# Antibody substitutions at a loop and helix surface of an ABM domain

A loop lysine, followed directly by a proline, marks the binding site on the target, an ABM domain-containing protein from unclassified Acidobacteriota. The binder was an antibody Fv with heavy (HC) and light (LC) chains, each numbered sequentially. All structures and binding changes came from computational prediction, with no laboratory measurement.

Target sequence: MFVRKVTTLLKPNSISKFSRLMEQEVIPMLRKQDGFQDELTFFDPSEDGVTGISLWDKASNAEIYSRETYPAVLEKLAVLIEGTPKVDTYETLNSTFHKSATTLAAVA

Starting design: VH: QVQLTESGPGLVAPSQSLSITCTVSGFSLTDYRVHWVRQPPGKGLEWLVVIISSSVIIYNSALKSRLSISKDNSKSQVFLKMNSLQTDDTAMYYCARLGHKNYWGQGTTLTVSS VL: DIELTQSPATLSVTPGDSVSLSCRASQSIEEFLHWYQQKSHESPRLLIKYANELLSGIPSRFSGSGSGTDFTLSINSVETEDFGMYFCQQDDVFPLTFGGGTKLEIK

Predicted structure:
């Protein structure tokens, strides 16, 4: 499982518009992507900070999203955010979202 | 200590192309977006474009067919090109970092005249 | 595109007068309205962000109010350094747009 993390700052007083845009437009776009599994979006009110974490079945599908669809997603969000979002990627070590725990249970 | 500085050709003939450079200091182009705004002599301000990343650019639709923008993060430079110049493109051209804090360059004058 | 209409086009006042500048948007832009001052041969200077938030270093005689479509910049007791152009700008939607400006000049 492959992780894509996007961090950015919102404009002041934009969390309601951001949340609505995520729910009504961006998440539906994500659900259509091959290999998309889940999205978690976090808000830090002390700094107007937003983190979006998307989970993918494999790196190649996240890469296709990043190249072909994410630019349109960022374009939709651009008016609500400050600066340029930072994108980081990770391979998953452990997760309870999708089962890979069968081996661990056998050891116990 | 945040600074933006525009540089351009000054005088250009009609139908030619404009190339102007915004050189920034005090911040990284990987963290902040840069806008271009112009102001014809004695008139108001017109927003042209923002470059958010190398692949995410939002143009003013009225000018989109004639504008292109790019950046070199390692040189701290943003490049604006405008094709098919006409006399009404005569203006002061500014680059700016807009948002919570606002920083504008001093501007560079473009005169389009035969 | 959102049109911002500023009125009046020119305000002629004596130092010490109090003034109000109007900016009206063609549709609701909530609080995403900003005010700039521009003096001759200078870059725009942001005075007020998000309708009513005064920037650090801007004199307290400046204030902003309004939301939605109707916005006001107020200057209490105009000083000689305040003469120049004033622009409103919205960033609720792209393209970003500016008002046509109000010239504040000495009577």
């Amino acid at each position: 499982m492959f992780v894509r993390k996007v961090t950015t700052l919102l404009k002041p007083n934009s969390i309601s518009k951001f949340s609505r845009l995520m729910e009504q437009e961006v998440i539906p776009m994500l659900r259509k992507q091959d290999g998309f599994q889940d999205e978690l979006t976090f808000f830090d009110p002390s700094e107007d900070g937003v983190t979006g974490i998307s989970l993918w079945d494999k790196a190649s599908n996240a890469e296709i999203y990043s190249r072909e669809t994410y630019p349109a997603v960022l374009e939709k969000l651009a008016v609500l955010i400050e600066g340029t979002p930072k994108v980081d990627t990770y391979e998953t070590l452990n997760s309870t979202f999708h089962k890979s725990a069968t081996t661990l249970a056998a050891v116990a | 200590q945040v600074q933006l500085t525009e540089s351009g050709p000054g005088l250009v003939a009609p139908s030619q192309s404009l190339s102007i450079t915004c050189t920034v200091s005090g911040f990284s182009l990987t963290d902040y977006r840069v806008h271009w705004v112009r102001q014809p002599p004695g008139k108001g301000l017109e927003w042209l474009v923002v470059i958010i990343s190398s692949s995410v650019i939002i143009y003013n639709s009225a000018l989109k067919s004639r504008l292109s923008i790019s950046k070199d993060n390692s040189k701290s430079q943003v490049f604006l090109k405008m094709n098919s110049l006409q006399t009404d493109d005569t203006a002061m051209y500014y680059c700016a970092r807009l948002g919570h804090k606002n920083y504008w360059g001093q501007g560079t004058t473009l005169t389009v005249s035969s | 595109d959102i049109e911002l209409t500023q009125s009046p086009a020119t305000l002629s006042v004596t130092p010490g007068d109090s003034v109000s500048l109007s900016c009206r948007a063609s549709q609701s832009i909530e609080e995403f309205l900003h005010w700039y001052q521009q003096k001759s041969h200078e870059s725009p200077r942001l005075l007020i962000k998000y309708a009513n938030e005064l920037l650090s270093g801007i004199p307290s005689r400046f204030s902003g109010s309004g939301s939605g479509t109707d916005f006001t910049l107020s200057i209490n007791s105009v000083e000689t350094e305040d003469f120049g152009m004033y622009f409103c700008q919205q960033d609720d939607v792209f393209p970003l747009t500016f008002g046509g400006g109000t010239k504040l000049e000495i009577k």

In the starting model, the LC met the target's Lys11, Pro12 and nearby Lys17. The HC lay against the target helix spanning Pro71 to Val79 and the following loop, Ile81 to Thr84. Each variant was built on, and compared with, the working design, meaning the best one up to that point.

## HC Asp31 to Gly

Changing HC Asp31 to Gly in CDR-H1 was predicted to be advantageous, and the variant became the working design. Both residues formed the same backbone-to-backbone hydrogen bond with target Thr84, a contact that needs no side chain. The contacts did not explain the gain, although greater backbone freedom or the removal of an unpaired charge may have helped.

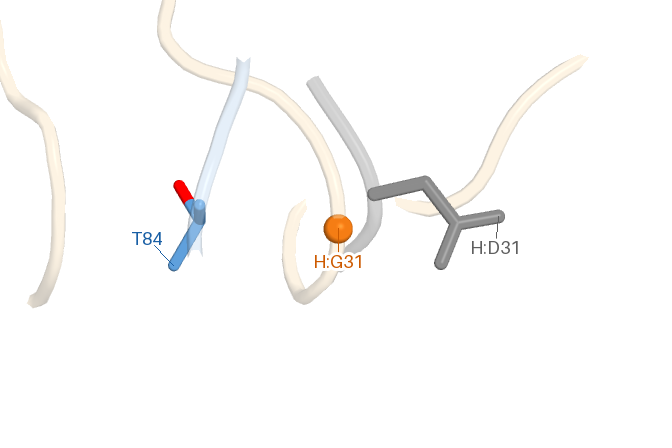
HC Asp31 to Gly beside target Thr84, with the old side chain gray, the new one orange and target residues blue. Throughout, dashed lines are the polar contacts of just the one model drawn; only those that persist from model to model count as bonds in the text.

## HC Tyr32 to Leu and LC Tyr50 to Arg

Together, HC Tyr32 to Leu (CDR-H1) and LC Tyr50 to Arg (CDR-L2) were strongly disfavored by the calculation. HC position 32 only grazed the target with either residue. LC Arg50 still lay against target Pro12 but lost the tyrosine's hydrogen bond to target Glu82, and formed no salt bridge in its place. That loss was a plausible cause, though neither substitution was tested alone.

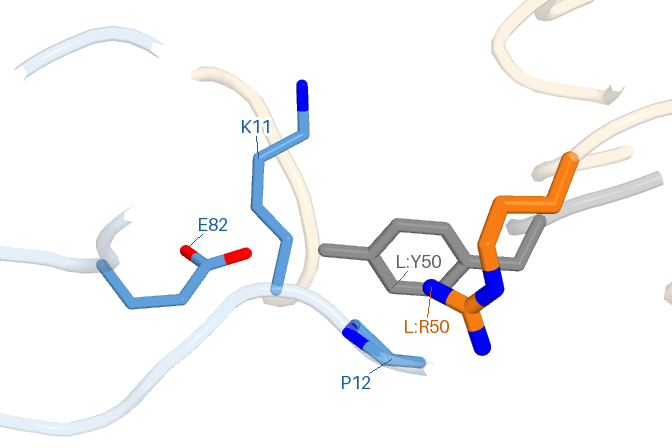
LC Tyr50 to Arg, with target Lys11, Pro12 and Glu82.

## HC Ile52 to Tyr and HC Ser55 to Tyr

The CDR-H2 variant combining HC Ile52 to Tyr and HC Ser55 to Tyr was predicted to bind much more weakly. Ile52 had packed against target Leu74 and hydrogen-bonded through its backbone to target Thr84, while Ser55 had only brushed target Pro71. The variant could not be placed reliably on the target, so its contacts were unknown. Two added rings may have crowded the helix.

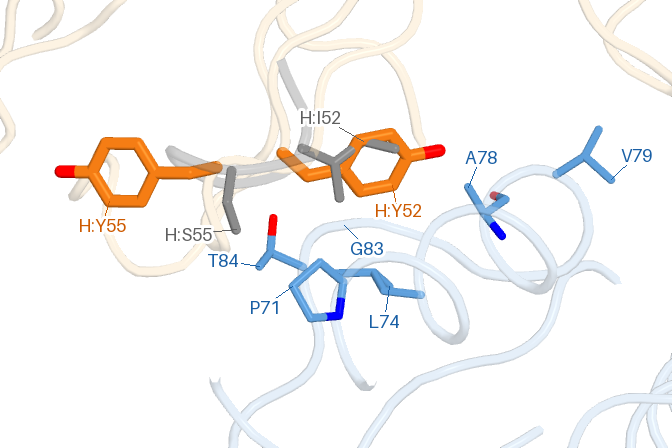
HC Ile52 to Tyr and HC Ser55 to Tyr, laid onto the earlier design's pose, with target Pro71, Leu74, Ala78, Val79, Gly83 and Thr84.

## HC Tyr32 to Leu and HC Val56 to Thr

Pairing HC Tyr32 to Leu with HC Val56 to Thr (CDR-H2) was predicted to weaken binding. Val56 had rested on target Pro71, Leu74 and Glu75, whereas Thr56 kept only the last two. Threonine swaps a methyl group for a hydroxyl, which may suit this largely nonpolar patch less well. Leu32 again made little contact, but could have shared the blame.

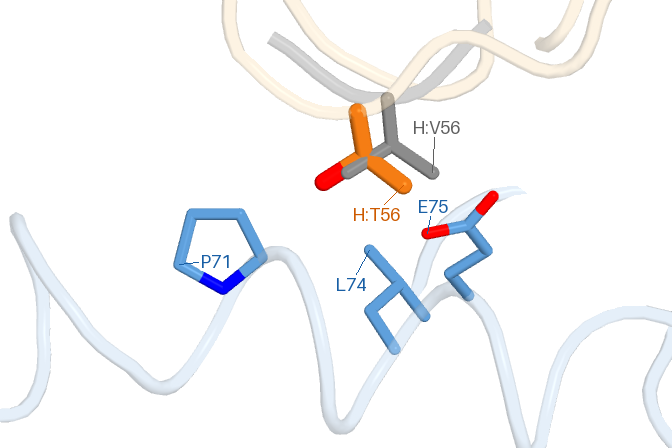
HC Val56 to Thr, with target Pro71, Leu74 and Glu75.

## HC Arg33 to Met

The single CDR-H1 substitution HC Arg33 to Met was predicted to be damaging. Arg33 had hydrogen-bonded to the backbone of target Ala78, Ile81 and Gly83, where the helix gives way to a loop. Met33 packed against Ala78 and Ile81 but made none of those bonds. Exposed carbonyls at a helix end suit a positively charged hydrogen-bond donor, and nonpolar packing apparently could not replace one.

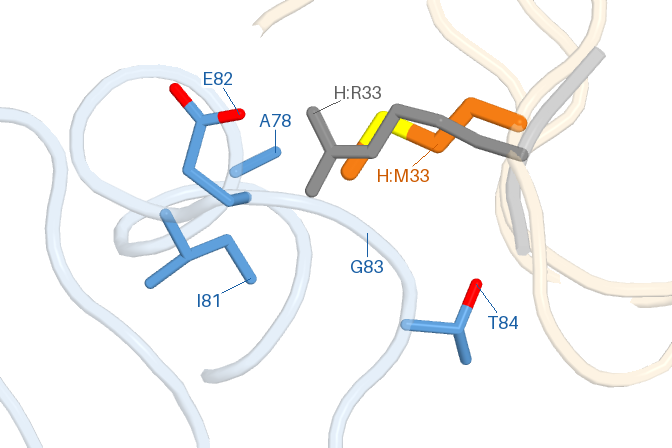
HC Arg33 to Met, with target Ala78 and Ile81 through Thr84.

## HC Tyr32 to Asn and HC Ile58 to Phe

HC Tyr32 to Asn with HC Ile58 to Phe (CDR-H2) was predicted to be tolerated, without gain, and was not retained. Asn32, like the tyrosine, just reached target Gly83 and Thr84. Phe58 packed against target Glu75 and Ala78, where isoleucine had only skimmed Ala78 in the working design. The helix seemed to have room for a ring here.

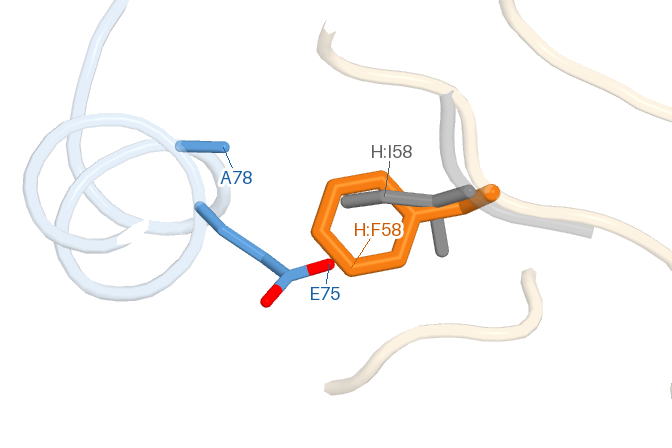
HC Ile58 to Phe, with target Glu75 and Ala78.

## LC Val93 to Ile

LC Val93 to Ile in CDR-L3 left predicted binding about the same, and valine was kept. Both side chains made only marginal contact with target Val79, so the extra carbon probably found little surface to cover.

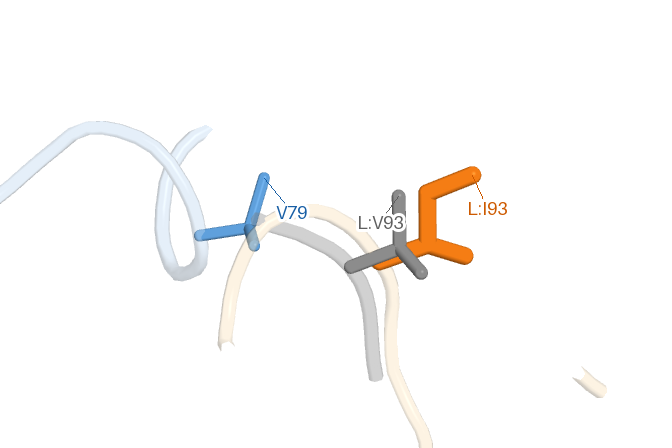
LC Val93 to Ile, with target Val79.

## HC Thr30 to Trp

The calculation disfavored HC Thr30 to Trp, at the edge of CDR-H1. Both residues had only glancing contact with target Thr84, so the large ring added no packing. The contacts offered no clear reason for the decline.

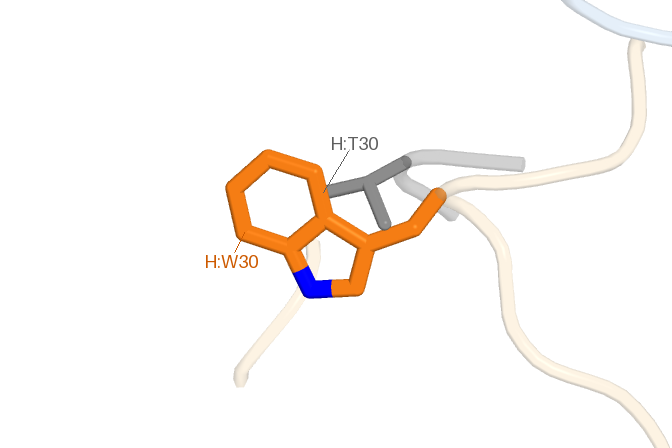
HC Thr30 to Trp, with no target residue close enough to be drawn.

## HC Thr30 to Lys and HC Arg33 to Tyr

A variant carrying HC Thr30 to Lys and HC Arg33 to Tyr was predicted to bind far more weakly. Lys30 stayed peripheral. Tyr33 packed along target Ile81 to Gly83 and hydrogen-bonded to the backbone of Glu82 and Gly83, but lacked arginine's bonds to Ala78 and Ile81.

Although the HC gained contacts elsewhere, LC Glu30, Phe32 and Tyr50 lost their interactions with target Lys17, Lys11 and Glu82, respectively. The pair may have shifted the Fv at the expense of the LC.

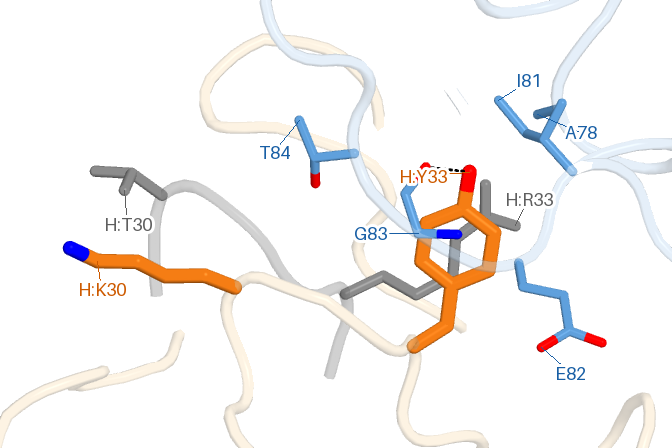
HC Arg33 to Tyr and HC Thr30 to Lys, with target Ala78 and Ile81 through Thr84.

## LC Val93 to Ala

LC Val93 to Ala was predicted to be neutral and was not carried forward. Alanine grazed target Val79 just as valine had, suggesting that this side chain contributed little to the interface.

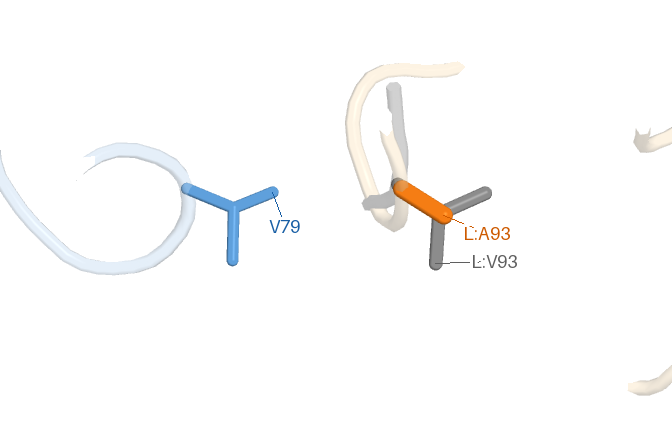
LC Val93 to Ala, with target Val79.

## HC Val56 to Ile and LC Asp92 to Ser

Combining HC Val56 to Ile with LC Asp92 to Ser (CDR-L3) was predicted to be severely damaging. Ile56 kept target Pro71 and Leu74 and exchanged Glu75 for Tyr70. Ser92, short and uncharged, lost the salt bridge to target Lys17. New contacts from HC Arg33 and Ile52 to target Thr84 did not compensate. The missing charge pair was the likelier cause, but it was not isolated.

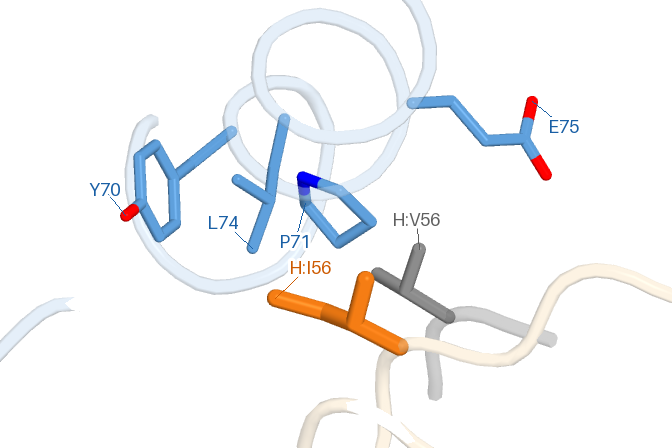
HC Val56 to Ile, with target Tyr70, Pro71, Leu74 and Glu75.

## LC Glu30 to Gln and LC Val93 to Ala

LC Glu30 to Gln (CDR-L1) together with LC Val93 to Ala was predicted to be tolerated, and the working design stayed unchanged. Gln30 gave up a salt bridge to target Lys17, while Ala93 remained marginal. Since Ala93 alone had been neutral, this bridge appeared dispensable, perhaps because LC Asp92 also paired with that lysine.

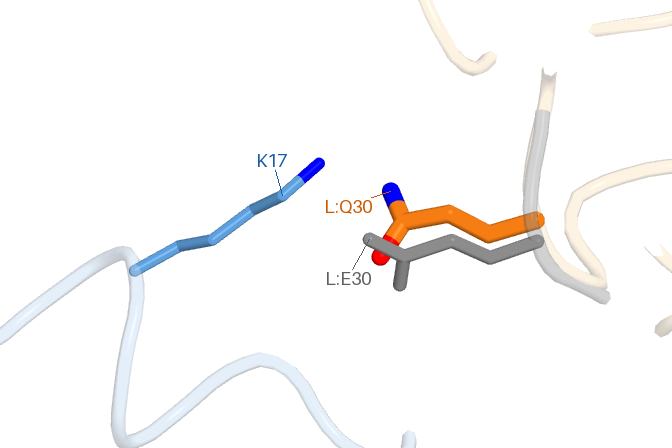
LC Glu30 to Gln, with target Lys17.

## LC Phe94 to Arg

On its own, LC Phe94 to Arg in CDR-L3 was heavily disfavored by the calculation. The phenyl ring had covered target Ala78 and Val79 at the end of the helix. No dependable binding arrangement emerged for the variant. Those nonpolar side chains offer a charge no partner, which suggested that hydrophobic cover mattered here.

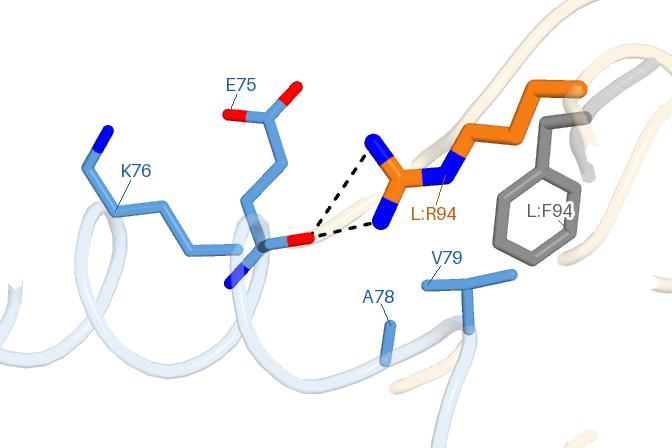
LC Phe94 to Arg, with target Glu75, Lys76, Ala78 and Val79.

## HC Arg33 to Met and LC Asp91 to Asn

With HC Arg33 to Met and LC Asp91 to Asn (CDR-L3), the design was predicted to bind much more weakly. Met33 again replaced hydrogen bonds to the target backbone with packing. Asp91 had held target Lys11 by a salt bridge and a backbone hydrogen bond, whereas Asn91 offered only neutral hydrogen bonding. The decline exceeded that for Met33 alone, implying that the charge at LC position 91 contributed.

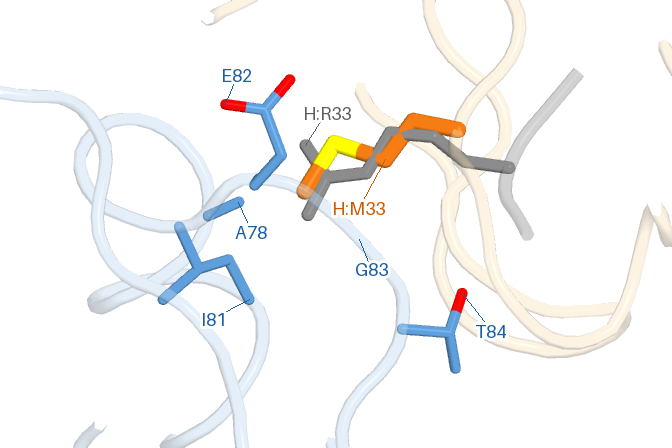
HC Arg33 to Met, with target Ala78 and Ile81 through Thr84.

## HC Ser53 to Gly and LC Tyr50 to Gly

HC Ser53 to Gly (CDR-H2) plus LC Tyr50 to Gly was predicted to be damaging. HC position 53 was marginal before and after. LC Gly50 made no consistent contact, losing both the packing on target Pro12 and the hydrogen bond to target Glu82.

Elsewhere, CDR-H1 gained contacts with the target loop from Ile81 to Thr84, while HC Ile52, LC Glu31 and LC Phe32 lost theirs with target Thr84, Asn13 and Lys11. Removing the ring may have let the Fv slip, though either glycine could have contributed.

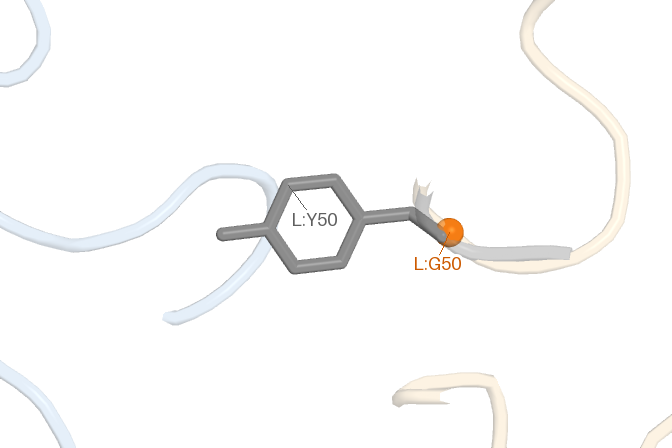
LC Tyr50 to Gly, with the old binder laid onto the new pose and no target residue close enough to be drawn.

## HC His100 to Arg and LC Phe32 to Tyr

The variant with HC His100 to Arg (CDR-H3) and LC Phe32 to Tyr (CDR-L1) was predicted to bind more tightly and became the working design. His100 had only lightly contacted target Glu82 in the previous working design. The longer Arg100 packed on target Leu9, hydrogen-bonded to the Leu10 backbone and formed a salt bridge with Asp48, while its own backbone bonded to Glu82.

LC Tyr32 preserved the ring's packing on target Lys11 and added hydrogen bonds to Ser14 and the Pro12 backbone, as its extra hydroxyl would allow. Both substitutions gained polar partners, so the credit could not be divided.

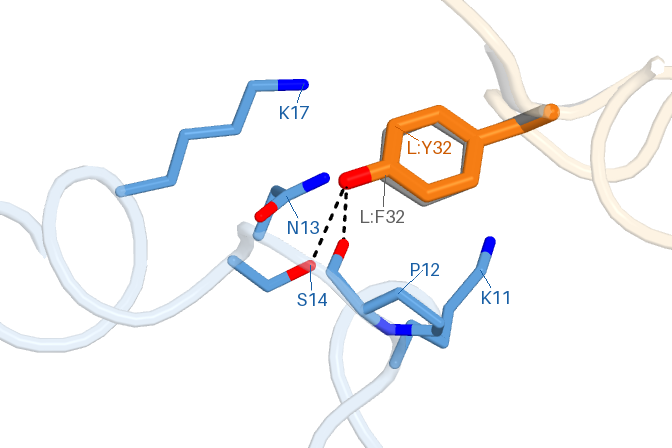
LC Phe32 to Tyr, with target Lys11, Pro12, Asn13, Ser14 and Lys17.

## HC Arg33 to Leu and LC Asp92 to Asn

The calculation strongly disfavored HC Arg33 to Leu combined with LC Asp92 to Asn. Leu33 packed against target Glu82 and Gly83 but could not reproduce arginine's hydrogen bonds. Asn92 reduced the salt bridge with target Lys17 to a hydrogen bond. Both losses echoed earlier variants, and either may have dominated.

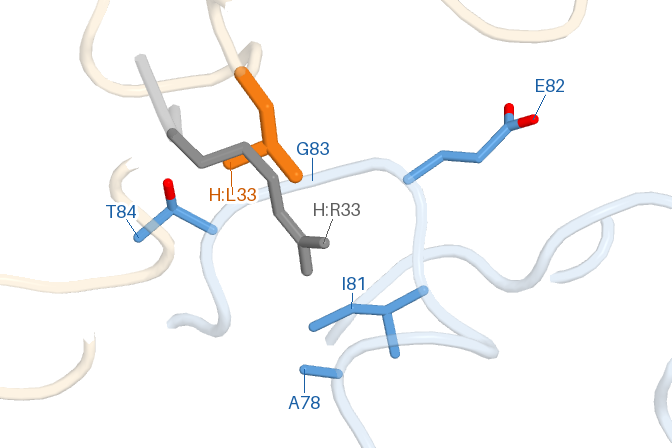
HC Arg33 to Leu, with target Ala78 and Ile81 through Thr84.

## LC Val93 to Leu

LC Val93 to Leu made no appreciable difference to predicted binding and was not adopted. Leucine, like the other aliphatic residues tried here, stayed at the fringe of target Val79.

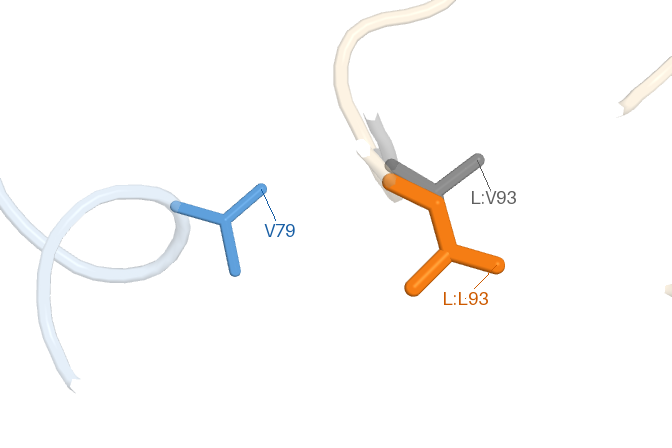
LC Val93 to Leu, with target Val79.

## Final design

The best design overall carried HC Asp31 to Gly, HC His100 to Arg and LC Phe32 to Tyr. It was predicted to bind far more tightly than the starting design, and its interface was modelled with confidence.

Final sequence: VH: QVQLTESGPGLVAPSQSLSITCTVSGFSLTGYRVHWVRQPPGKGLEWLVVIISSSVIIYNSALKSRLSISKDNSKSQVFLKMNSLQTDDTAMYYCARLGRKNYWGQGTTLTVSS VL: DIELTQSPATLSVTPGDSVSLSCRASQSIEEYLHWYQQKSHESPRLLIKYANELLSGIPSRFSGSGSGTDFTLSINSVETEDFGMYFCQQDDVFPLTFGGGTKLEIK

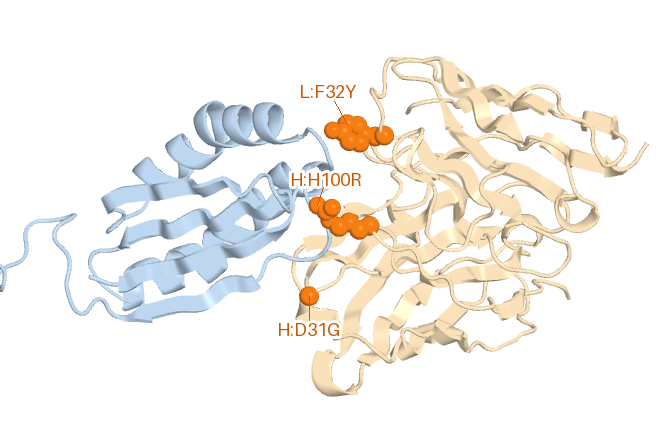
The whole final complex, with the target pale blue, the binder pale orange and the side chains that differ from the start as orange spheres.

## What this target wants from a binder

The predictions favored arginine at HC position 33, donating hydrogen bonds to the backbone of target Ala78, Ile81 and Gly83, and phenylalanine at LC position 94, covering target Ala78 and Val79. Single substitutions supported both. Glycine was favored over aspartate at HC position 31, where the contact ran through the backbone.

Paired substitutions gave less direct support for aspartates at LC positions 91 and 92, facing target Lys11 and Lys17, and for LC Tyr50 between target Pro12 and Glu82. They also pointed to compact aliphatic residues, HC Ile52 and Val56, against target Leu74. HC Arg100, reaching target Asp48, and LC Tyr32, bonding to target Pro12 and Ser14, were favored together.

The predictions argued against trading these polar contacts for packing, neutralizing the two LC aspartates, placing arginine at LC position 94, or adding large rings at HC position 30 or at HC positions 52 and 55 together. LC positions 30 and 93 and HC position 58 accepted the changes tried, but offered no predicted gain.